# Mutating a nanobody against a pantoate--beta-alanine ligase-like protein

The starting nanobody covers one face of a helix in a pantoate--beta-alanine ligase-like protein from Mesangiospermae. This surface has a hydrophobic center, I11 and F14, bordered by polar K7, S10, K13, Q17 and T18. Structures and effects on binding are computed throughout, and none is measured.

Target sequence: MSLPINKSLSIAKFAVQTGQVSCKELINSVMQEISESGGKIDYAEIEDQESLEAVEEIKKPIVFCIAAWFGKVRLIDDIEISV

Starting nanobody: EVQLQASGGGLVQAGGSLRLSCAASGRTSSIDIVAWFRQAPGKEREFVTAILTFSDGPSYTDSVKGRFTISRDNAKNTVYLEMNSLKPEDTAVYYCATMRVNSNFNALSESSYNYWGQGTQVTVSS

Here is the predicted structure of the unmutated complex.
């Protein structure tokens, strides 16, 4: 069984692999998927994999981190995405 | 436990169009990504494009140079590749392949795909 967060991060990974470069659009897509699954976003952030600083465009490997509430349970996950 | 049937290939003149189909049967609920690969004579098989089956997700180009469009019909468990403005260099056997995503998938890599169709020949004459 895939958790909604894992599924949303897989969507993001696929988008980057197939050419998406906008961090804003990627974050919005993941947030929408989680909301449709009944979650409430706590945070959703994309950072450069080495520096861990925020980025606006995906040009180097990133880490996508997300936390969301499903009722009173807070779930956290991340995924590393190479370009 | 997943079977894929690629069809729709044929001979077409340069500038023409074809629509390929990849019909899936068996345990289709395990299919997360469907991709098209192609292999021209004497070359290695290369990624063409892919689509998610479970999301209308972020907009991304699924065609090289804007000539190919991928789409899906989940009710029919079928993915399509619409190829326009075909060129002789598009001549190849086109394969569809599917995977169930895991933490290490790479949509561009043949090794991530679990099930493969037999392929359909596309020949573009000048």
């Amino acid at each position: 069984m895939s958790l909604p967060i894992n599924k949303s991060l897989s969507i993001a990974k696929f988008a980057v692999q197939t050419g998406q470069v906008s961090c804003k659009e990627l974050i919005n897509s993941v947030m929408q998927e989680i909301s449709e699954s009944g979650g409430k976003i706590d945070y959703a952030e994309i950072e450069d994999q080495e520096s861990l600083e925020a980025v606006e465009e995906i040009k180097k490997p990133i880490v996508f981190c997300i936390a969301a509430w499903f009722g009173k349970v807070r779930l956290i996950d991340d995924i590393e995405i190479s370009v | 436990e997943v079977q894929l049937q690629a069809s729709g290939g044929g001979l077409v003149q340069a500038g023409g169009s074809l629509r390929l189909s990849c019909a899936a049967s068996g345990r289709t609920s395990s299919i997360d990504i469907v991709a098209w690969f192609r292999q021209a004579p004497g070359k290695e098989r290369e990624f063409v494009t892919a689509i998610l089956t479970f999301s209308d997700g972020p907009s991304y180009t699924d065609s090289v140079k804007g000539r190919f469009t991928i789409s899906r019909d989940n009710a029919k468990n079928t993915v399509y590749l619409e190829m326009n403005s075909l060129k002789p260099e598009d001549t190849a056997v086109y394969y569809c392949a599917t995977m169930r995503v895991n933490s290490n998938f790479n949509a561009l890599s043949e090794s991530s795909y679990n099930y493969w169709g037999q392929g359909t020949q596309v020949t573009v004459s000048s």

Numbering is sequential along each chain, without an antibody scheme. Every mutation is in the binder, and each mutant is made from and compared with the working design, the best so far.

## F105T/L108I

In CDR3, F105 lies against target S10, K13, F14 and Q17, with backbone hydrogen bonds to K13 and Q17, while L108 grazes Q17. F105T/L108I is predicted to weaken binding greatly and is discarded. No reliable pose emerges. Threonine probably cannot replace the ring's broad surface, although neither mutation is tested alone.

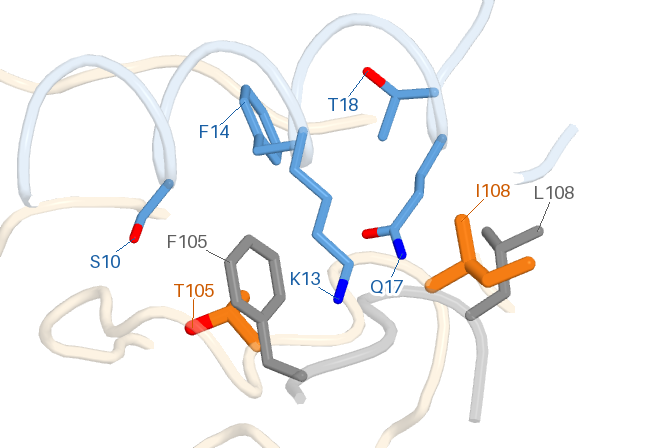
F105T/L108I is shown with target S10, K13, F14, Q17 and T18, with old side chains gray, new ones orange and target residues blue. Here and below, any dashes link polar atoms that lie close in one sampled model; a bond that most other predictions lack is treated as absent in the text.

## S55G/V101L/S103G/L108F

Binder S55 contacts target I11, V101 and L108 lightly touch S10 and Q17 respectively, and the S103 backbone hydrogen-bonds to K13. The mutant is expected to be a weaker binder and is dropped. G55 loses its contact, but L101 meets target S10 and I11, G103 adds a backbone bond to S10, and F108 rests on Q17. Binder D32 also gains a salt bridge to target K7. These gains leave the decline unexplained.

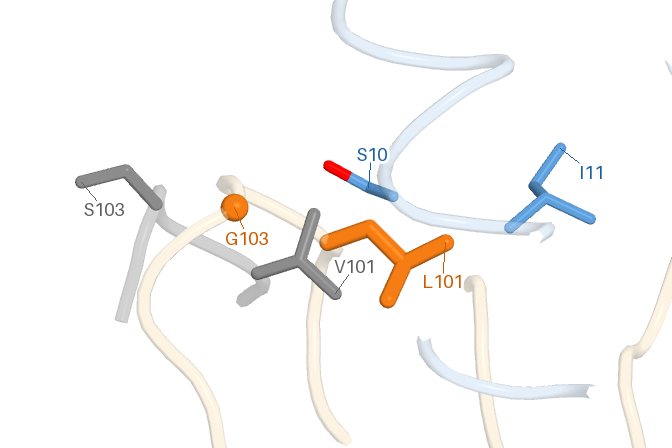
S103G and V101L appear with target S10 and I11.

## I33V/L52I/F54L/P58T

Binder I33 and L52 contact target F14, while L52, F54 and P58 gather around I11, and F54 also reaches K7. These mutations are predicted to strengthen binding, and the mutant becomes the working design.

The pose shifts. V33 keeps target F14, I52 retains only I11, T58 has no lasting contact, and L54 moves to E33 on another helix. Binder D32 forms a salt bridge with target K7, and binder F47 and S59 engage T18, although F105 loses its bond to K13. The new placement may explain the gain, which cannot be assigned to one mutation.

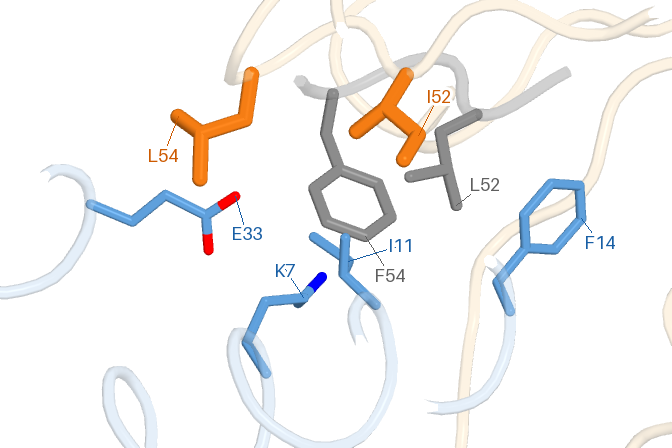
L52I and F54L appear with target K7, I11, F14 and E33.

## G57L

G57 in CDR2 makes no consistent target contact. With leucine here, the nanobody is expected to be a much stronger binder, and G57L joins the working design. L57 lies against target E25 and S29. Binder L54 gains contact with target E36 and a backbone bond to Q32, and binder S55 hydrogen-bonds to S29, while F105 loses its bond to Q17. Leucine probably fills space left empty by glycine and seats CDR2 against this second helix.

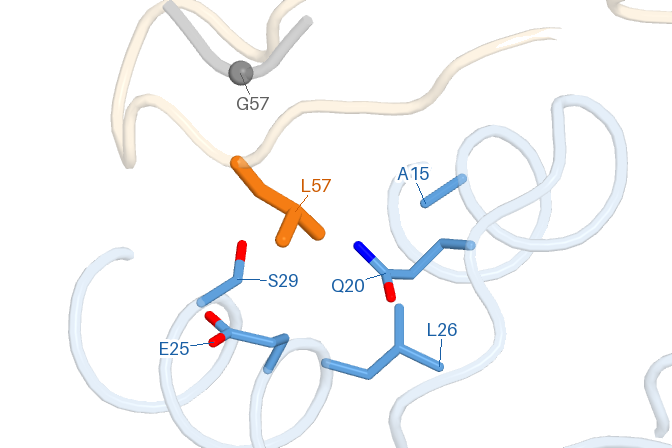
G57L appears with target A15, Q20, E25, L26 and S29.

## A50W/S55T/V101I/S103Y

Binder A50 contacts target F14, S55 hydrogen-bonds to S29 and E33, V101 covers S10 and I11, and S103 brushes S10 and K13. Predicted binding weakens sharply, so the working design stays. W50 spreads to target A15 and T18, T55 keeps the S29 bond, I101 adds K7 and F14, and Y103 reaches N6. However, CDR2 loses its contact with target E25 and its backbone bonds to Q20 and Q32. The added bulk may dislodge that loop.

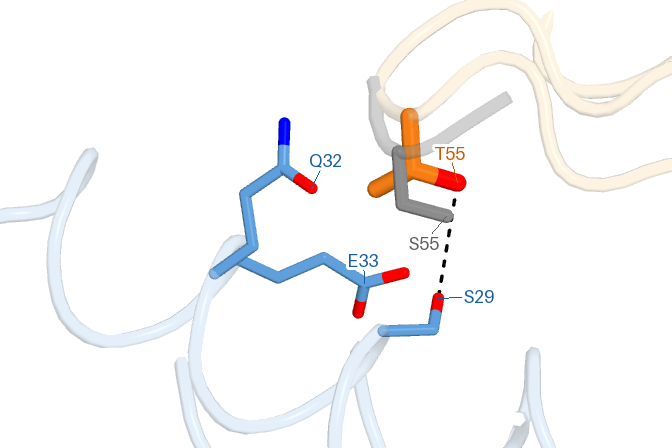
S55T appears with target S29, Q32 and E33.

## D56G/N114D

Neither D56 nor N114 of the binder touches the target consistently. The pair is predicted to strengthen binding and is carried forward. Both positions remain out of contact. Binder L57 gains target Q20, while the bonds from binder L54 to Q32 and from S55 to E33 disappear. The contacts offer no clear explanation, though glycine may ease the CDR2 turn or remove a negative charge unwelcome near the acidic second helix.

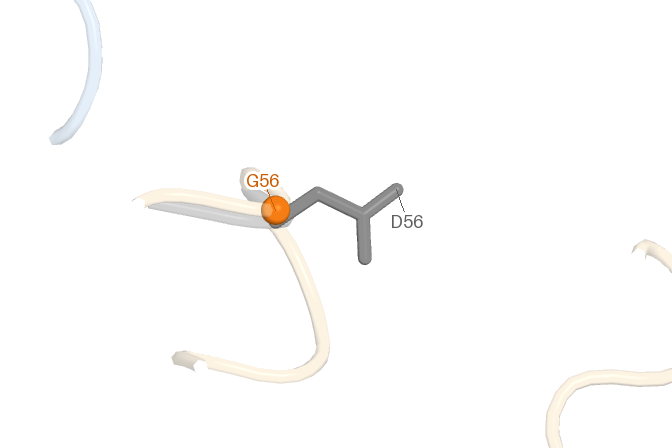
D56G is shown with no target residue close enough to draw.

## L54F/S55N/L57F/S59I

Binder L54 rests on target Q32, E33 and E36, and L57 on Q20, E25, L26 and S29. Binder S55 and S59 hydrogen-bond to target S29 and T18 respectively. This mutant is expected to be a far weaker binder and is rejected. Its pose is too uncertain to assign contacts. Enlarging all four side chains plausibly overcrowds CDR2's fit.

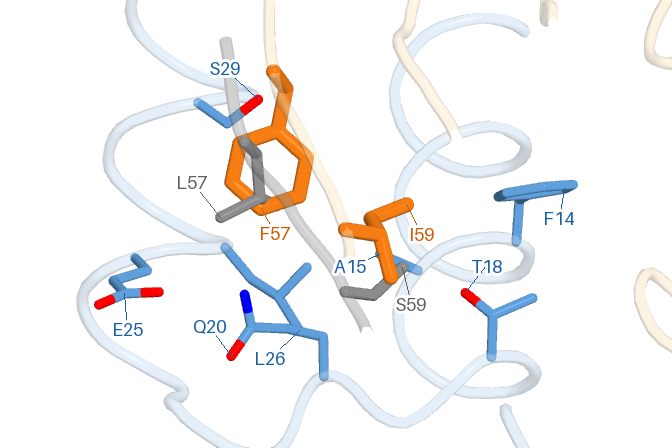
L57F and S59I appear with target F14, A15, T18, Q20, E25, L26 and S29.

## D32E/A50T

Binder D32 pairs with the charge of target K7 and contacts I11, while A50 sits against F14. D32E/A50T is predicted to weaken binding and is not kept. E32 preserves the salt bridge but leaves target I11, and T50 adds T18. The longer acid may fit less well, or threonine may crowd the space beside F14.

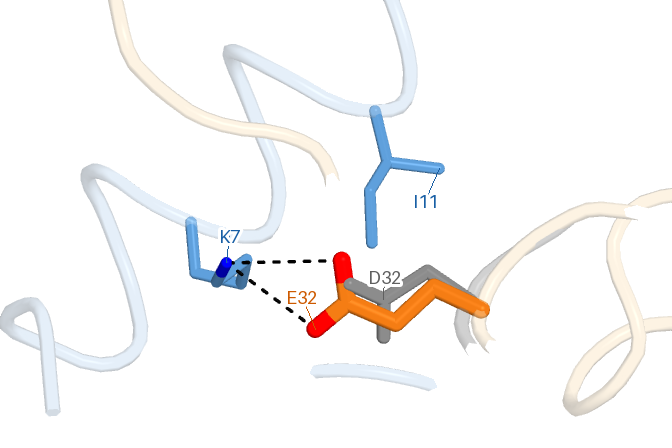
D32E appears with target K7 and I11.

## S103T/F105E

Binder S103 only skims target S10 and K13, whereas F105 covers both, along with F14 and Q17. A weaker binder is expected, and the working design stands. T103 grazes target N6 and S10, and E105 retains just a light touch on Q17. New CDR2 contacts with target F14, A15 and G19 apparently do not compensate. Glutamate is probably a poor substitute for a ring beside F14, even with positively charged K13 nearby.

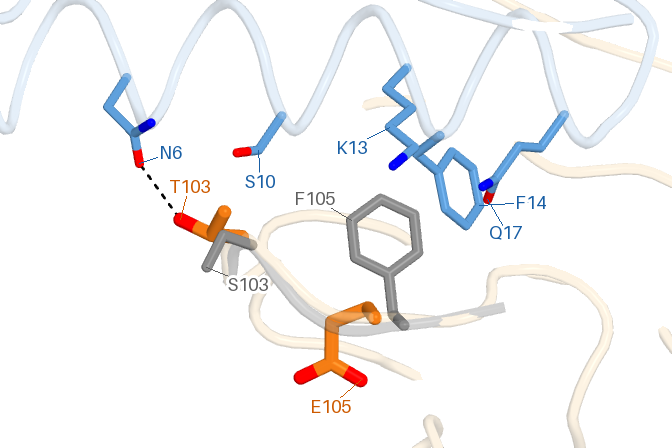
F105E and S103T appear with target N6, S10, K13, F14 and Q17.

## V33I/L54F/S55V/S103D

Binder V33 contacts target F14, L54 and S55 hold the second helix, and S103 lightly meets S10 and K13. The combination is predicted to weaken binding severely and is set aside. I33 keeps target F14, and the D103 backbone bonds to K13. F54 trades target Q32 and E36 for K7 and I11, and V55 touches I11 and S29 but has no hydroxyl to bond with. The K7 salt bridge and the contacts of binder F47 with T18 and L57 with S29 vanish. CDR2 seems to slide back toward its starting position.

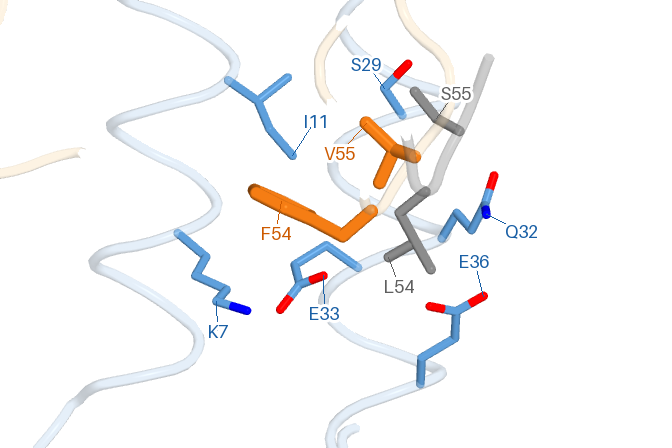
L54F and S55V appear with target K7, I11, S29, Q32, E33 and E36.

## A50P/I52L/L57F/S103F

Binder A50 and I52 contact target F14 and I11 respectively, L57 spans Q20, E25, L26 and S29, and S103 sits lightly on S10 and K13. The mutant is expected to be a much weaker binder and is not adopted. P50 adds target T18, L52 adds F14, and F103 meets N6. F57 touches only target A15 and Q20, while binder S55 loses S29 and L54 loses E36. Withdrawal from the second helix is the likely cost, perhaps because a rigid ring fits poorly at 57.

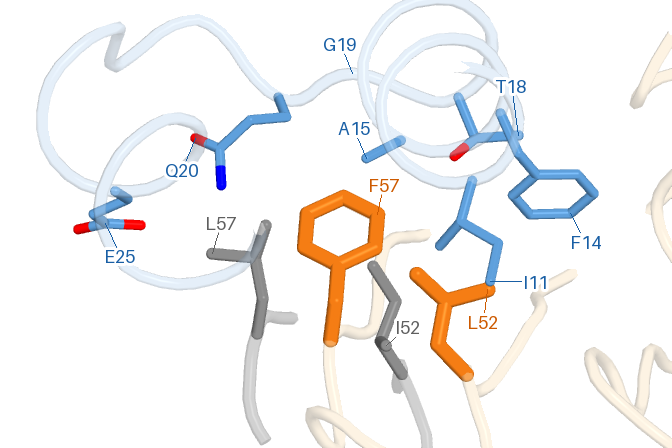
L57F and I52L appear with target I11, F14, A15, T18, G19, Q20 and E25.

## S59K

Binder S59 nestles against target T18 and hydrogen-bonds to it. Lysine alone is predicted to weaken binding drastically, so serine stays. The model finds no dependable pose. This site, where the first helix ends, probably needs a small side chain, which also fits the result for the mutant containing S59I.

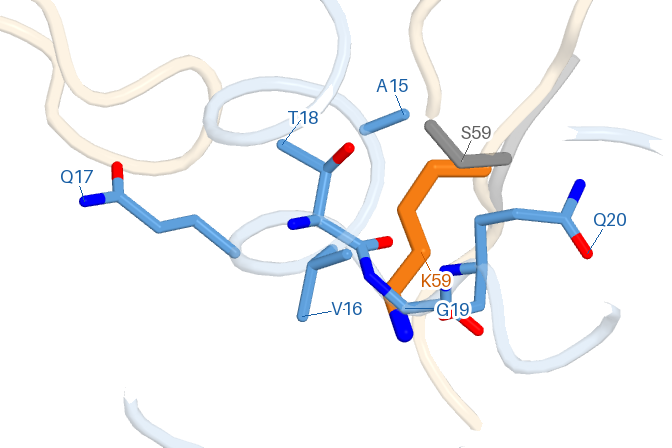
S59K, laid onto the earlier design's pose, appears with target A15, V16, Q17, T18, G19 and Q20.

## S109D

S109 in CDR3 has no persistent target contact. Predicted binding is essentially unchanged by S109D, and the mutation is not retained. D109 also stays clear of the target, which probably explains why the charge is tolerated.

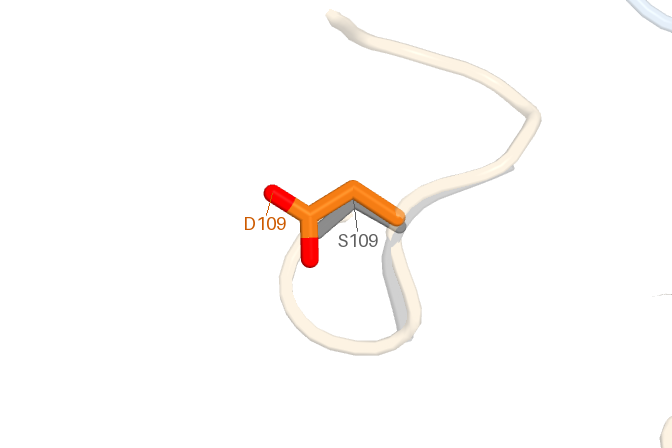
S109D is shown with no target residue within drawing range.

## S59R/R100N

Binder S59 bonds to target T18, and R100 lies near the like charge of target K7. This pair is expected to give a far weaker binder and is dropped. No trustworthy pose remains. Any relief from repulsion is probably outweighed by placing another long, charged residue at 59.

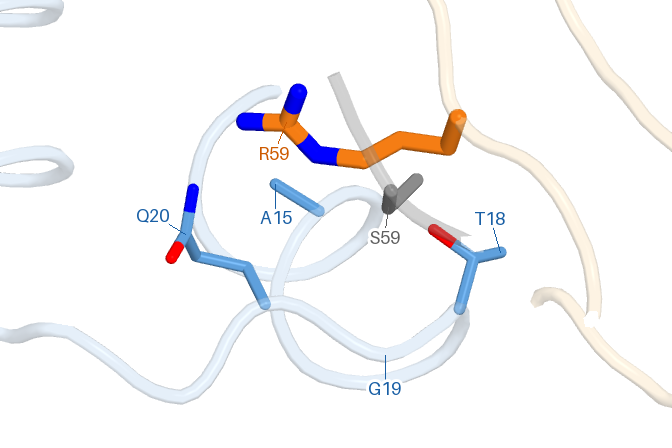
S59R appears with target A15, T18, G19 and Q20.

## L54Y/S59R

Binder L54 covers target Q32, E33 and E36, while S59 holds T18. Binding is predicted to weaken greatly, leaving the working design unchanged. The pose is again unresolved, as in every mutant that replaces S59, so arginine may be enough to explain the loss.

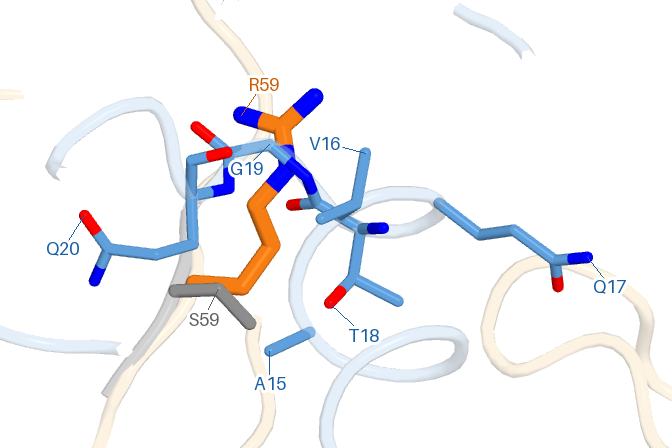
S59R, superposed on the earlier design's pose, appears with target A15, V16, Q17, T18, G19 and Q20.

## V33P/L54Y/F105L/Y113E

Binder V33, F105 and Y113 all contact target F14, with F105 extending to S10, K13 and Q17, and L54 lies on Q32, E33 and E36. The mutant is expected to be a much weaker binder and is discarded. P33 touches target I11 and F14, Y54 loses E33, L105 makes only a backbone bond to K13, and E113 leaves the interface. Binder I31 gains target K7. Stripping two aromatic partners from F14 is a plausible cause, though no mutation is isolated.

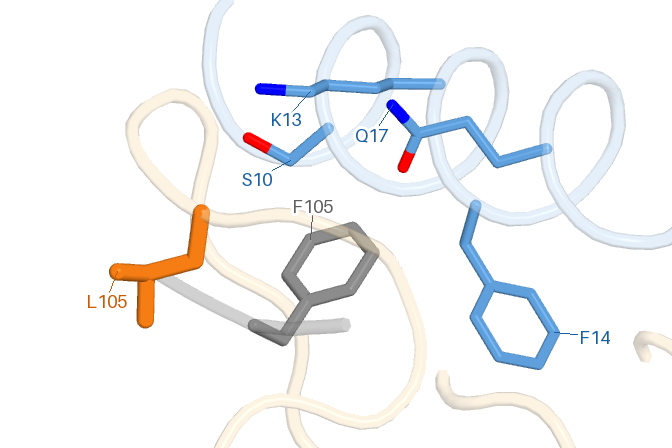
F105L appears with target S10, K13, F14 and Q17.

## The final design

The best design carries I33V/L52I/F54L/D56G/G57L/P58T/N114D. Its interface is modelled with confidence, and it is expected to be a much stronger binder than the starting nanobody.

Final sequence: EVQLQASGGGLVQAGGSLRLSCAASGRTSSIDVVAWFRQAPGKEREFVTAIITLSGLTSYTDSVKGRFTISRDNAKNTVYLEMNSLKPEDTAVYYCATMRVNSNFNALSESSYDYWGQGTQVTVSS

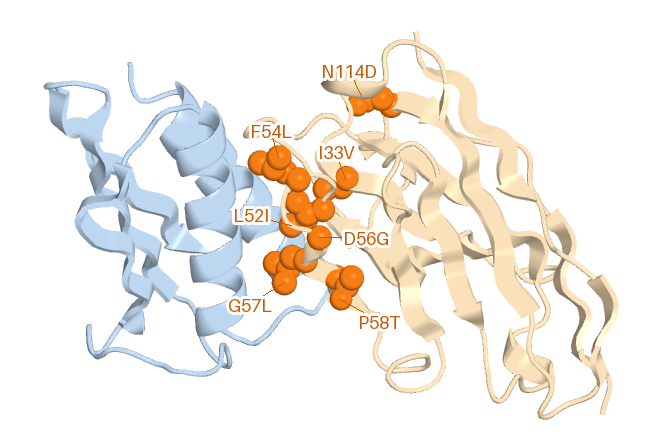
The final complex shows the target in pale blue, the binder in pale orange and side chains that differ from the start as orange spheres.

## What the target wants from a binder

The predictions favor a binder that covers both helices. On the first, target F14 is enclosed by binder V33, A50, M99, F105, A107 and Y113, with an aromatic ring apparently preferred at 105 and a small residue at 50. Aliphatic I52 and V101 cover target I11, and D32 supplies a short acid for K7. Target T18 takes a hydrogen bond from the small binder S59, with F47 and L108 alongside.

On the second helix, the favored arrangement has binder leucines at 54 and 57 and a serine at 55 bonding to target S29. Leucine at 57 is the only gain traced to a single mutation.

The predictions argue most directly against a long, charged residue at binder position 59. Mutants that introduce rings at 54 or 57, enlarge A50 or replace F105 also fare worse, though always with other mutations present. Extra contacts on the first helix bring no predicted benefit when CDR2 loses its hold on the second.